Minibinder against a Bacteroidota tRNA(Ile)-lysidine/2-thiocytidine synthase domain: substitution notes

The target was the N-terminal domain of a tRNA(Ile)-lysidine/2-thiocytidine synthase from Bacteroidota, a member of a family of enzymes that modify cytidines in transfer RNA. The binder was a minibinder of 70 residues. All the structures came from computation, and so did every verdict on binding; nothing here was measured, and whether any of these designs really binds is unknown.

Target sequence: MMEIPFNKNYSKWFVTDVIKAIEKYEMIPEGSNISVALSGGKDSITLLYILKYLQKYSHLSFHLSAIHIKTFSDYDSSVLSNYCESLEVPYFEDRLDTGGRQMKKSVCYMCARLKRGAMSRMLAEKGIDRAAFGHHATDVAETFLMNIFENKKSGSFSPVVGVPGSKLKIIRPMIYLEESLITKLHKSLNLPLLDQSCDYGECNVRKDYKSLIGLMEDKLGKKNLALRITASLENVDQTNLWKQ

The site on the target is rich in positive charge, with Arg101, Arg113, Arg116, Arg121, Lys153 and Arg172 all within it. Between the charges lie greasier patches: Leu96 and Leu114, Val161 to Pro164, and Phe157 with Met146. The binder meets it with its second and third helices, the loop between them, and a C-terminal tail (residues 63 to 70). Each mutant below was built on the incumbent, the best design up to that point.

Starting design: MDVSEDSSIEELVERYREVLREDEQRRFSEEEIEKLADRLEDGLDVVSSSSDRLAVFLIAASEDGDYLFQ

Here is the predicted structure of the unmutated complex.
Amino acid sequence: MMEIPFNKNYSKWFVTDVIKAIEKYEMIPEGSNISVALSGGKDSITLLYILKYLQKYSHLSFHLSAIHIKTFSDYDSSVLSNYCESLEVPYFEDRLDTGGRQMKKSVCYMCARLKRGAMSRMLAEKGIDRAAFGHHATDVAETFLMNIFENKKSGSFSPVVGVPGSKLKIIRPMIYLEESLITKLHKSLNLPLLDQSCDYGECNVRKDYKSLIGLMEDKLGKKNLALRITASLENVDQTNLWKQ
Amino acid sequence: MDVSEDSSIEELVERYREVLREDEQRRFSEEEIEKLADRLEDGLDVVSSSSDRLAVFLIAASEDGDYLFQ
């Protein structure tokens, strides 16, 4: 039996910044149906906790559920259903039907697309119009650097984005939180974790950029570079824009 | 969109190439388009359901799909 504390000592770590993001980008209209994309990693697990806290103790009014898409492997996901039960959050689980086939390349890129595709269809059937993802400011910064250096593109991903052909929107309520804070929160609250191995191995490019951000912080003697990069996306120099 | 659950993988991939070519904001090169189309084709090959294939195509064609290109 899992006990999840809802006390003010930990809420001060996230409430202001999460509500700021939600309100700036209108992520959670009154009465909306929100489902957390519960992959089972620390970010998604912490996001569910945060949204449940806000459902109970903030001015926001919304319905909350969680969804997990099983891919490629048959693993025990009962830690997720137990977690959702302890939070009194409805839990939905479905499997992406691959027929046992395996991808040959770009596994992590396509795995995310496969999961989101299956999720969008399932959520539409349930009348759910918002899928909440556990991306954070560190993800924003890593994607920004990857786009610059790997793709010659200036940008990252959006705090809110629509899904073509659907009423579904993807929202990212933790985009003003750094991964280090999420890691501390997850540990301090003793939140669970789904230990699953990807059949295709881990994806390493993002890890390199995470290390690079750490090196830049050390070299510059600055903290919170991921937050600074995230803030820069909201503060683009309109005077010196280059032609596209 | 001129695609449906009846579309073959080949049709979905070709429509995806067209979507990327027409993207005036991101302005993909032909080399980028072929790399991304190959990724989509590989992913569509492992999905058994035609409705899931359409959903995957729609997600991949959206602006949000761009941030994971590696």
């Amino acid at each position: 039996m899992m006990e999840i504390p809802f006390n003010k000592n930990y809420s001060k770590w996230f409430v202001t910044d999460v509500i700021k993001a939600i309100e700036k980008y209108e992520m959670i209209p009154e009465g909306s149906n929100i489902s957390v994309a519960l992959s089972g990693g620390k970010d998604s697990i912490t996001l569910l906790y945060i949204l449940k806290y806000l459902q109970k103790y903030s001015h926001l009014s919304f319905h909350l559920s969680a969804i997990h898409i099983k891919t490629f492997s048959d693993y025990d996901s009962s830690v997720l259903s137990n977690y959702c039960e302890s939070l009194e959050v409805p839990y939905f689980e479905d499997r992406l039907d691959t027929g046992g086939r395996q991808m040959k390349k770009s596994v992590c890129y396509m795995c995310a697309r496969l999961k989101r595709g299956a999720m969008s269809r399932m959520l539409a059937e349930k009348g759910i119009d918002r899928a909440a993802f556990g991306h954070h400011a560190t993800d924003v910064a890593e994607t920004f650097l990857m786009n610059i250096f790997e793709n010659k593109k200036s940008g990252s991903f959006s705090p809110v984005v629509g899904v073509p052909g659907s009423k579904l929107k993807i929202i990212r309520p933790m985009i003003y939180l750094e991964e280090s804070l999420i890691t501390k929160l997850h540990k301090s609250l003793n939140l669970p974790l789904l230990d699953q191995s990807c059949d295709y191995g881990e994806c390493n490019v993002r890890k390199d950029y995470k290390s690079l951000i750490g090196l830049m912080e050390d070299k510059l003697g600055k903290k919170n570079l991921a937050l600074r990069i995230t803030a820069s996306l909201e503060n683009v120099d309109q005077t010196n824009l280059w032609k596209q | 969109m001129d695609v449906s659950e009846d579309s073959s993988i080949e049709e979905l991939v070709e429509r995806y190439r067209e979507v990327l070519r027409e993207d005036e904001q991101r302005r993909f090169s032909e080399e980028e388009i072929e790399k991304l189309a190959d990724r989509l084709e590989d992913g569509l090959d492992v999905v058994s359901s035609s409705s899931d294939r359409l959903a995957v195509f729609l997600i991949a064609a959206s602006e949000d799909g761009d941030y994971l290109f590696q």

The first mutant carried three substitutions: leucine 58 to arginine and serine 62 to alanine, both on helix 3, and leucine 68 to tyrosine in the tail. Leu58 had made only slight contact with the target's Pro164, Ser62 had rested on Pro164, and Leu68 had brushed Tyr109 and Arg116. The mutant came out far ahead in the prediction and became the incumbent. Arg58 now lay along Pro164 and Gly165, with its side chain hydrogen-bonded to the backbone of Gly165. Ala62 touched Val163 and Pro164, and Tyr68 met Asn151. Longer, more polar side chains at 58 and 68 probably found more to hold, but the three effects were not separated.

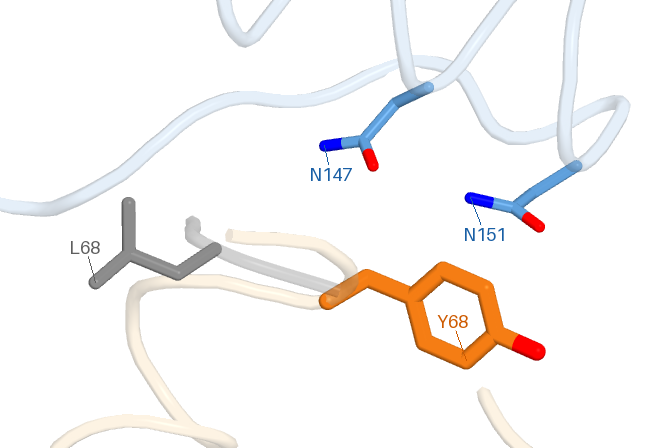
Close-up of leucine 68 to tyrosine, with the old side chain in gray, the new one in orange and target residues Asn147 and Asn151 in blue, the old binder being laid onto the new pose. In every panel, a dashed line is a polar contact in that particular model; only those that persist from model to model count as bonds in the text.

The next mutant combined arginine 26 to phenylalanine, in the loop before helix 2, with aspartate 64 to threonine in the tail. Arg26 had no lasting contact with the target, and Asp64 came only lightly against Arg113. Computed binding went up, and both substitutions were kept. Phe26 settled against Lys153 and Gly155, and its backbone hydrogen-bonded to Lys153. Thr64 touched Arg113 as lightly as before. The new contact at 26 may explain the gain, since an arginine there would have faced a lysine of like charge, though the pair was not tested apart.

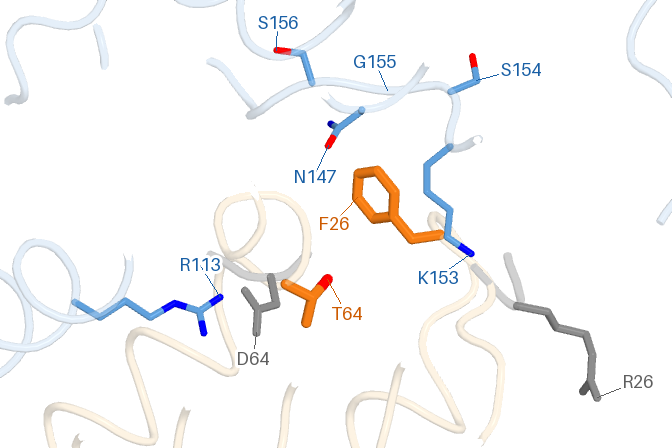
Close-up of arginine 26 to phenylalanine and aspartate 64 to threonine, with target residues Arg113, Asn147, Lys153, Ser154, Gly155 and Ser156, the old binder being laid onto the new pose.

A single substitution followed in the tail, tyrosine 67 to phenylalanine. Tyr67 had made light contact with the target's Tyr109 and Arg113. The mutant was computed to be level with the incumbent, which stayed in place. Phe67 still touched Arg113 lightly. The hydroxyl had made no hydrogen bond to the target, so losing it plausibly cost little.

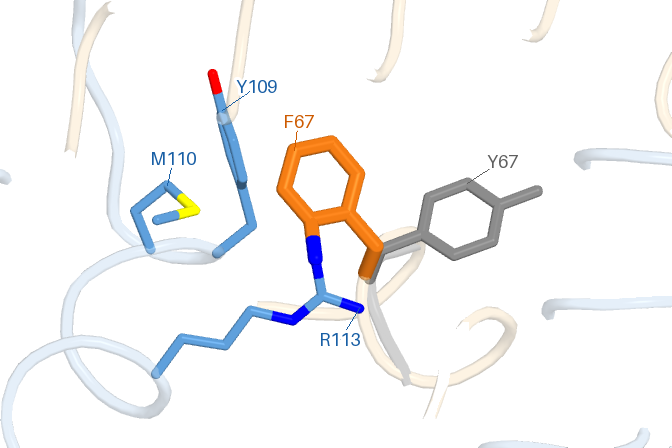
Close-up of tyrosine 67 to phenylalanine, with target residues Tyr109, Met110 and Arg113.

Two substitutions came next: arginine 39 to glutamate on helix 2, and valine 47 to leucine in the loop between helices 2 and 3. Arg39 had leaned on Tyr109, and Val47 on Leu96. This mutant ranked better in the prediction and became the incumbent. Glu39 kept its place against Tyr109 and added a hydrogen bond to it. Leu47 reached both Leu96 and Leu114, with a backbone hydrogen bond to Arg101. A larger hydrophobic side chain would be expected to suit two leucines, but the share owed to each substitution is unknown.

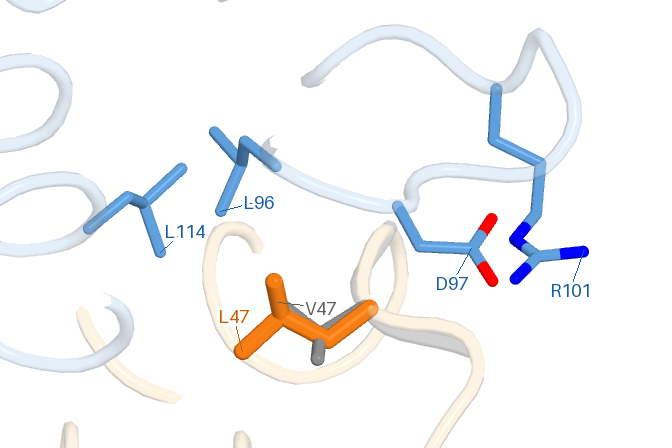
Close-up of valine 47 to leucine, with target residues Leu96, Asp97, Arg101 and Leu114.

Then came aspartate 45 to leucine at the end of helix 2, serine 48 to alanine in the loop after it, and arginine 58 to lysine. Asp45 had offered a backbone hydrogen bond to Arg101. Ser48 had paired with Asp97 backbone to backbone, while its side chain bonded to Asp97, Gly99 and Arg101. Arg58 had bonded to the backbone of Pro164 and lain on Pro164 and Gly165. The modelled interaction got weaker, and the incumbent was retained. Leu45 and Ala48 kept their backbone bonds, but Ala48 lost all those of the side chain, and Lys58 kept only its contact with Pro164. Lost polar contacts at 48 and 58 are the likely cause, in unknown proportion.

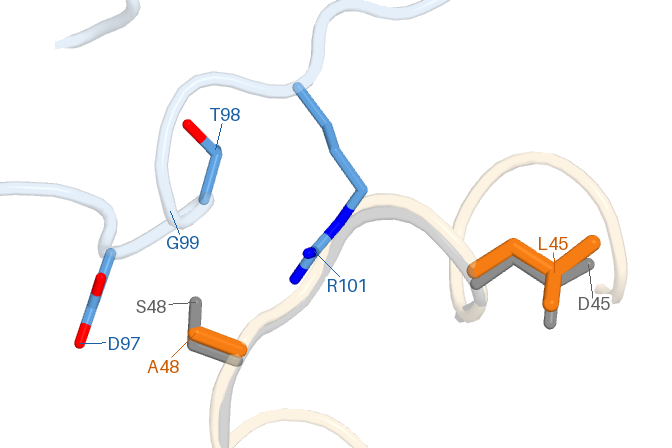
Close-up of serine 48 to alanine and aspartate 45 to leucine, with target residues Asp97, Thr98, Gly99 and Arg101.

On helix 3, isoleucine 59 to phenylalanine was tried alone. Ile59 had rested on Arg116. The mutant came out behind in the prediction and was not carried forward. Phe59 still covered Arg116 and also reached Ile170, so the contacts do not explain the drop.

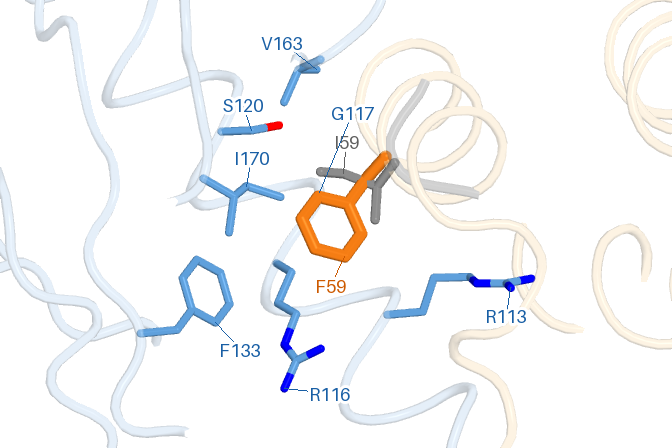
Close-up of isoleucine 59 to phenylalanine, with target residues Arg113, Arg116, Gly117, Ser120, Phe133, Val163 and Ile170.

The following mutant paired tyrosine 16 to lysine, on helix 1, with leucine 47 to glutamine. Tyr16 had hydrogen-bonded to Arg113, and Leu47 had sat against Leu96 and Leu114. Computed binding went down by a large margin, leaving the incumbent unchanged. Lys16 made no lasting contact, while Gln47 kept Leu114 and its backbone bond to Arg101 but let go of Leu96. A positive charge near Arg113 and a polar group among leucines are both plausible costs, and the test cannot divide them.

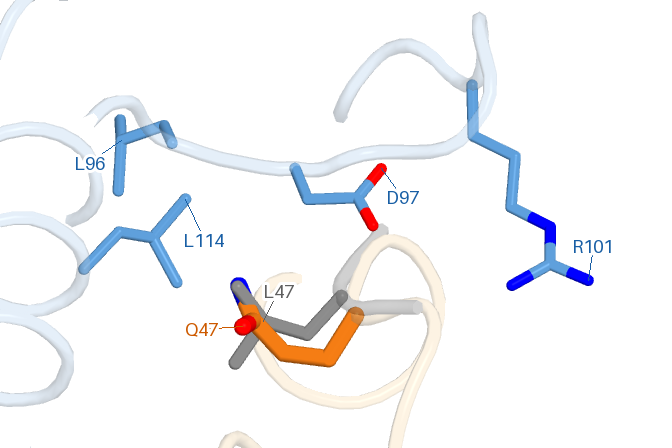
Close-up of leucine 47 to glutamine, with target residues Leu96, Asp97, Arg101 and Leu114.

Isoleucine 59 to tyrosine was then combined with phenylalanine 69 to glutamine in the tail. Ile59 had touched Arg116, and Phe69 had lain against Arg116, His135 and Phe157. Together they were computed to be unfavorable, and the incumbent stood. Tyr59 gained a hydrogen bond to Arg116 and contacts with Arg113, Phe133 and Ile170. Gln69 bonded to Arg172 but kept only Phe157 of its earlier neighbors. Loss of the aromatic ring at 69 may have mattered; the richer contacts at 59 do not account for the result.

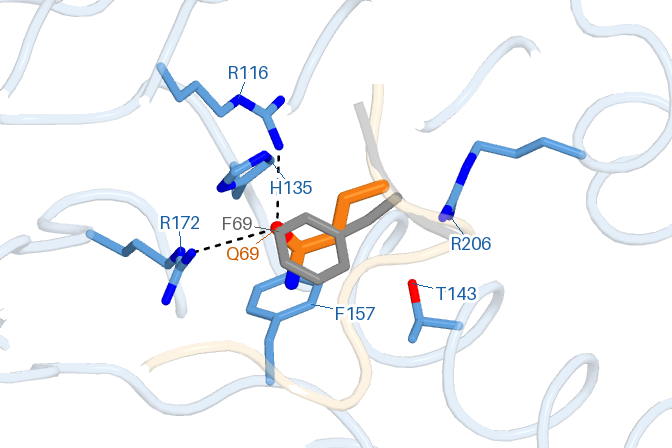
Close-up of phenylalanine 69 to glutamine, with target residues Arg116, His135, Thr143, Phe157, Arg172 and Arg206.

At the last residue of the chain, glutamine 70 to proline was tested by itself. Gln70 had touched Cys108 and made a backbone hydrogen bond to His135. The mutant ranked better in the prediction and became the incumbent. Pro70 gave up that bond but rested on His135, Asp139 and Arg206. Nearby, Tyr68 gained a backbone bond to Thr143 and a contact with Asn147. As the only change, the proline earns the predicted gain, perhaps because its rigidity steadies the chain end.

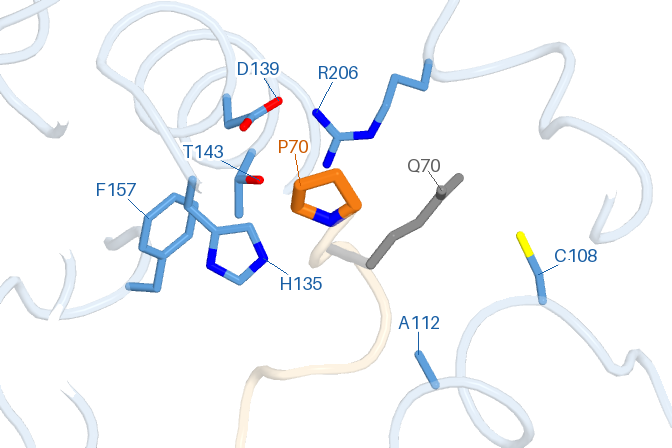
Close-up of glutamine 70 to proline, with target residues Cys108, Ala112, His135, Asp139, Thr143, Phe157 and Arg206.

Position 59 was revisited with isoleucine 59 to alanine alone. In the new incumbent, Ile59 covered Arg116 and Ser120. The modelled interaction got weaker, and the substitution was dropped. Ala59 held on to Arg116 but no longer reached Ser120, as might be expected of a smaller side chain.

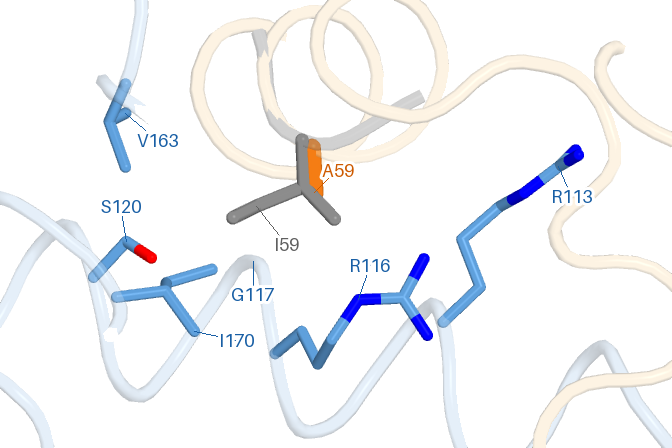
Close-up of isoleucine 59 to alanine, with target residues Arg113, Arg116, Gly117, Ser120, Val163 and Ile170.

Serine 48 to asparagine and isoleucine 59 to serine were made together. Ser48 still had its network around Asp97, Gly99 and Arg101, and Ile59 its contacts with Arg116 and Ser120. The pair fell far behind in the prediction, so the incumbent remained. Asn48 kept bonds to Asp97 and Arg101 and touched Thr98, but its side chain lost those to the backbone of Asp97 and Gly99. Ser59 only grazed Arg116 and Gly117. The small, polar serine probably fills the place of isoleucine poorly, though asparagine may share the blame.

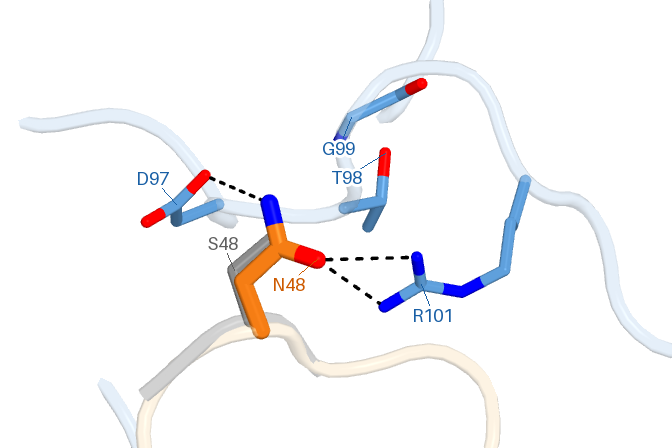
Close-up of serine 48 to asparagine, with target residues Asp97, Thr98, Gly99 and Arg101.

Another pair joined arginine 58 to valine with phenylalanine 69 to histidine. Arg58 had bonded to the backbone of Pro164 and covered Gly165, and Phe69 had lain on Thr143 and Phe157. Computed binding dropped sharply, and neither substitution was kept. Val58 touched Pro164 alone. His69 formed hydrogen bonds to Arg116 and Arg172 and still met Phe157. Valine's side chain cannot hydrogen-bond, which probably hurt at 58; whether histidine helped or harmed cannot be told.

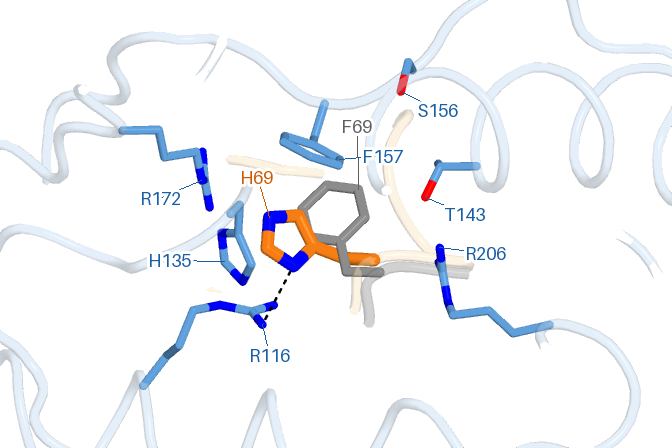
Close-up of phenylalanine 69 to histidine, with target residues Arg116, His135, Thr143, Ser156, Phe157, Arg172 and Arg206.

In the tail, tyrosine 68 to lysine was joined by phenylalanine 69 to leucine. Tyr68 had been in contact with Met146, Asn147, Glu150 and Asn151, with a hydrogen bond to Asn151 and backbone bonds to Thr143 and Arg206. Phe69 had touched Thr143 and Phe157. This mutant ranked worse in the prediction, and the incumbent held. Lys68 kept Met146 and the backbone bond to Arg206, and added Tyr109, while Leu69 met His135 and Phe157. The loss of two aromatic rings is a likely reason, with no way to weigh one against the other.

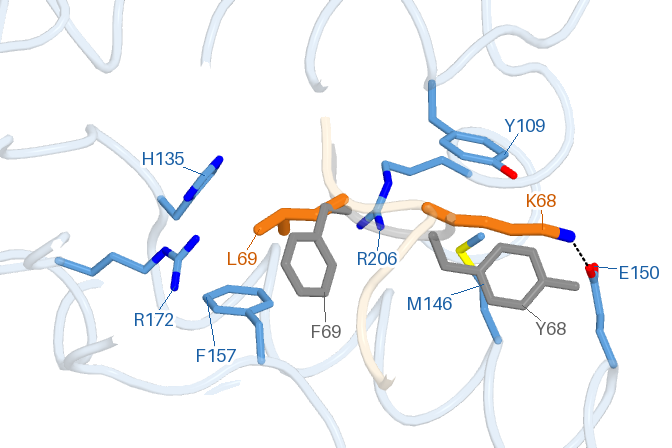
Close-up of tyrosine 68 to lysine and phenylalanine 69 to leucine, with target residues Tyr109, His135, Met146, Glu150, Phe157, Arg172 and Arg206.

Three substitutions were then combined: glutamate 39 to glutamine and glycine 43 to proline on helix 2, and glutamate 63 to aspartate in the tail. Glu39 had hydrogen-bonded to Tyr109, Gly43 had lightly touched Met103, Met110 and Leu114, and Glu63 had held Arg172 in a salt bridge beside Val161. The mutant was computed to be far less favorable and was set aside. Gln39 lost its hydrogen bond, Pro43 touched Met110 and Leu114, and Asp63 bridged both Arg116 and Arg172. Proline tends to disturb a helix, so it is the leading suspect, but it was not isolated.

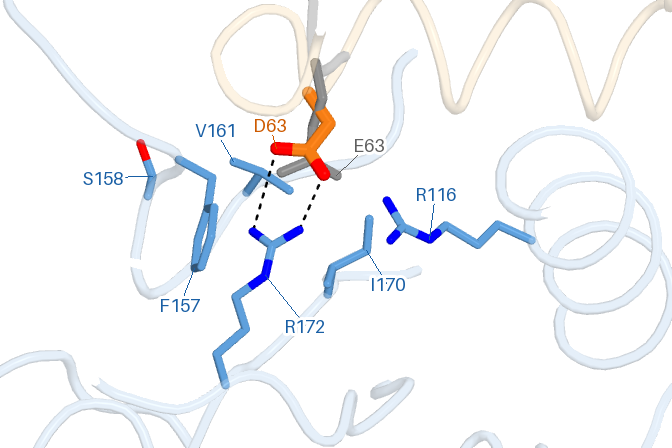
Close-up of glutamate 63 to aspartate, with target residues Arg116, Phe157, Ser158, Val161, Ile170 and Arg172.

Phenylalanine 26 to methionine was paired with its neighbor, arginine 27 to glutamate. Phe26 had covered Lys153 and Gly155 and made a backbone bond to Lys153; Arg27 had rested on Gln244. The pair came out behind in the prediction, and the incumbent was kept. Met26 touched only Lys153, and the backbone bond to that lysine now came from Glu27. The missing aromatic surface at 26 may be to blame, though the change at 27 cannot be excluded.

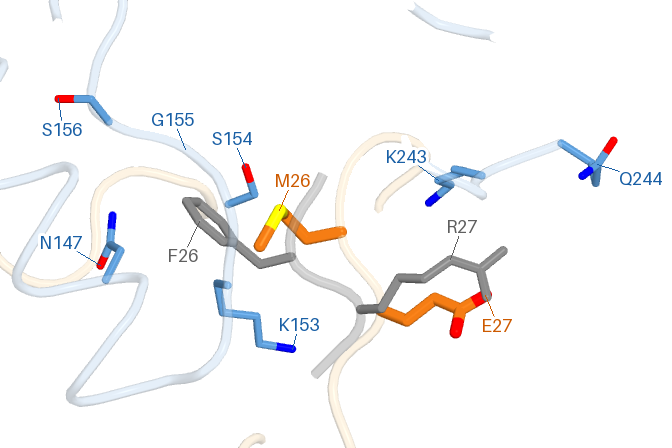
Close-up of phenylalanine 26 to methionine and arginine 27 to glutamate, with target residues Asn147, Lys153, Ser154, Gly155, Ser156, Lys243 and Gln244.

The best design overall was therefore the mutant with proline 70, which also carried Phe26, Glu39, Leu47, Arg58, Ala62, Thr64 and Tyr68. It was predicted to bind far better than the starting design.

Final design: MDVSEDSSIEELVERYREVLREDEQFRFSEEEIEKLADELEDGLDVLSSSSDRLAVFRIAAAETGDYYFP

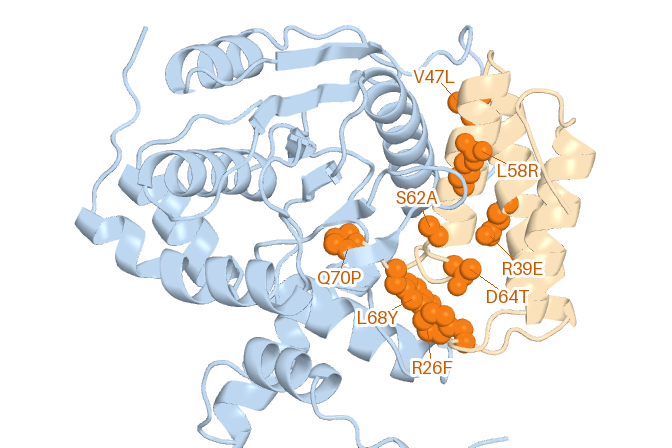
The whole final complex, with the target in pale blue, the binder in pale orange and the side chains that differ from the start shown as orange spheres.

For this target, the predictions favor a binder that answers positive charge with acid and fills the gaps with well-sized hydrophobic groups. Glu32, Asp52, Glu63 and Asp66 pair with Lys153, Arg121, Arg172 and the Arg113/Arg116 pair, though only Glu63 was varied, and never alone. Position 59 has the clearest evidence: isoleucine was preferred to alanine and phenylalanine in single tests, and tyrosine and serine also lost in combinations. Position 70 favors proline over glutamine, again from a single test. At 67, tyrosine and phenylalanine look interchangeable.

Other preferences are less certain because the substitutions came together. They are leucine at 47, against Leu96 and Leu114; serine at 48, for its bonds around Asp97; arginine at 58, for the backbone near Pro164; and aromatic residues at 26, 68 and 69. What the predictions advise against is trimming or enlarging Ile59. More tentatively, they also speak against lysine at 16 near Arg113, a polar side chain at 47, and proline at 43 within helix 2.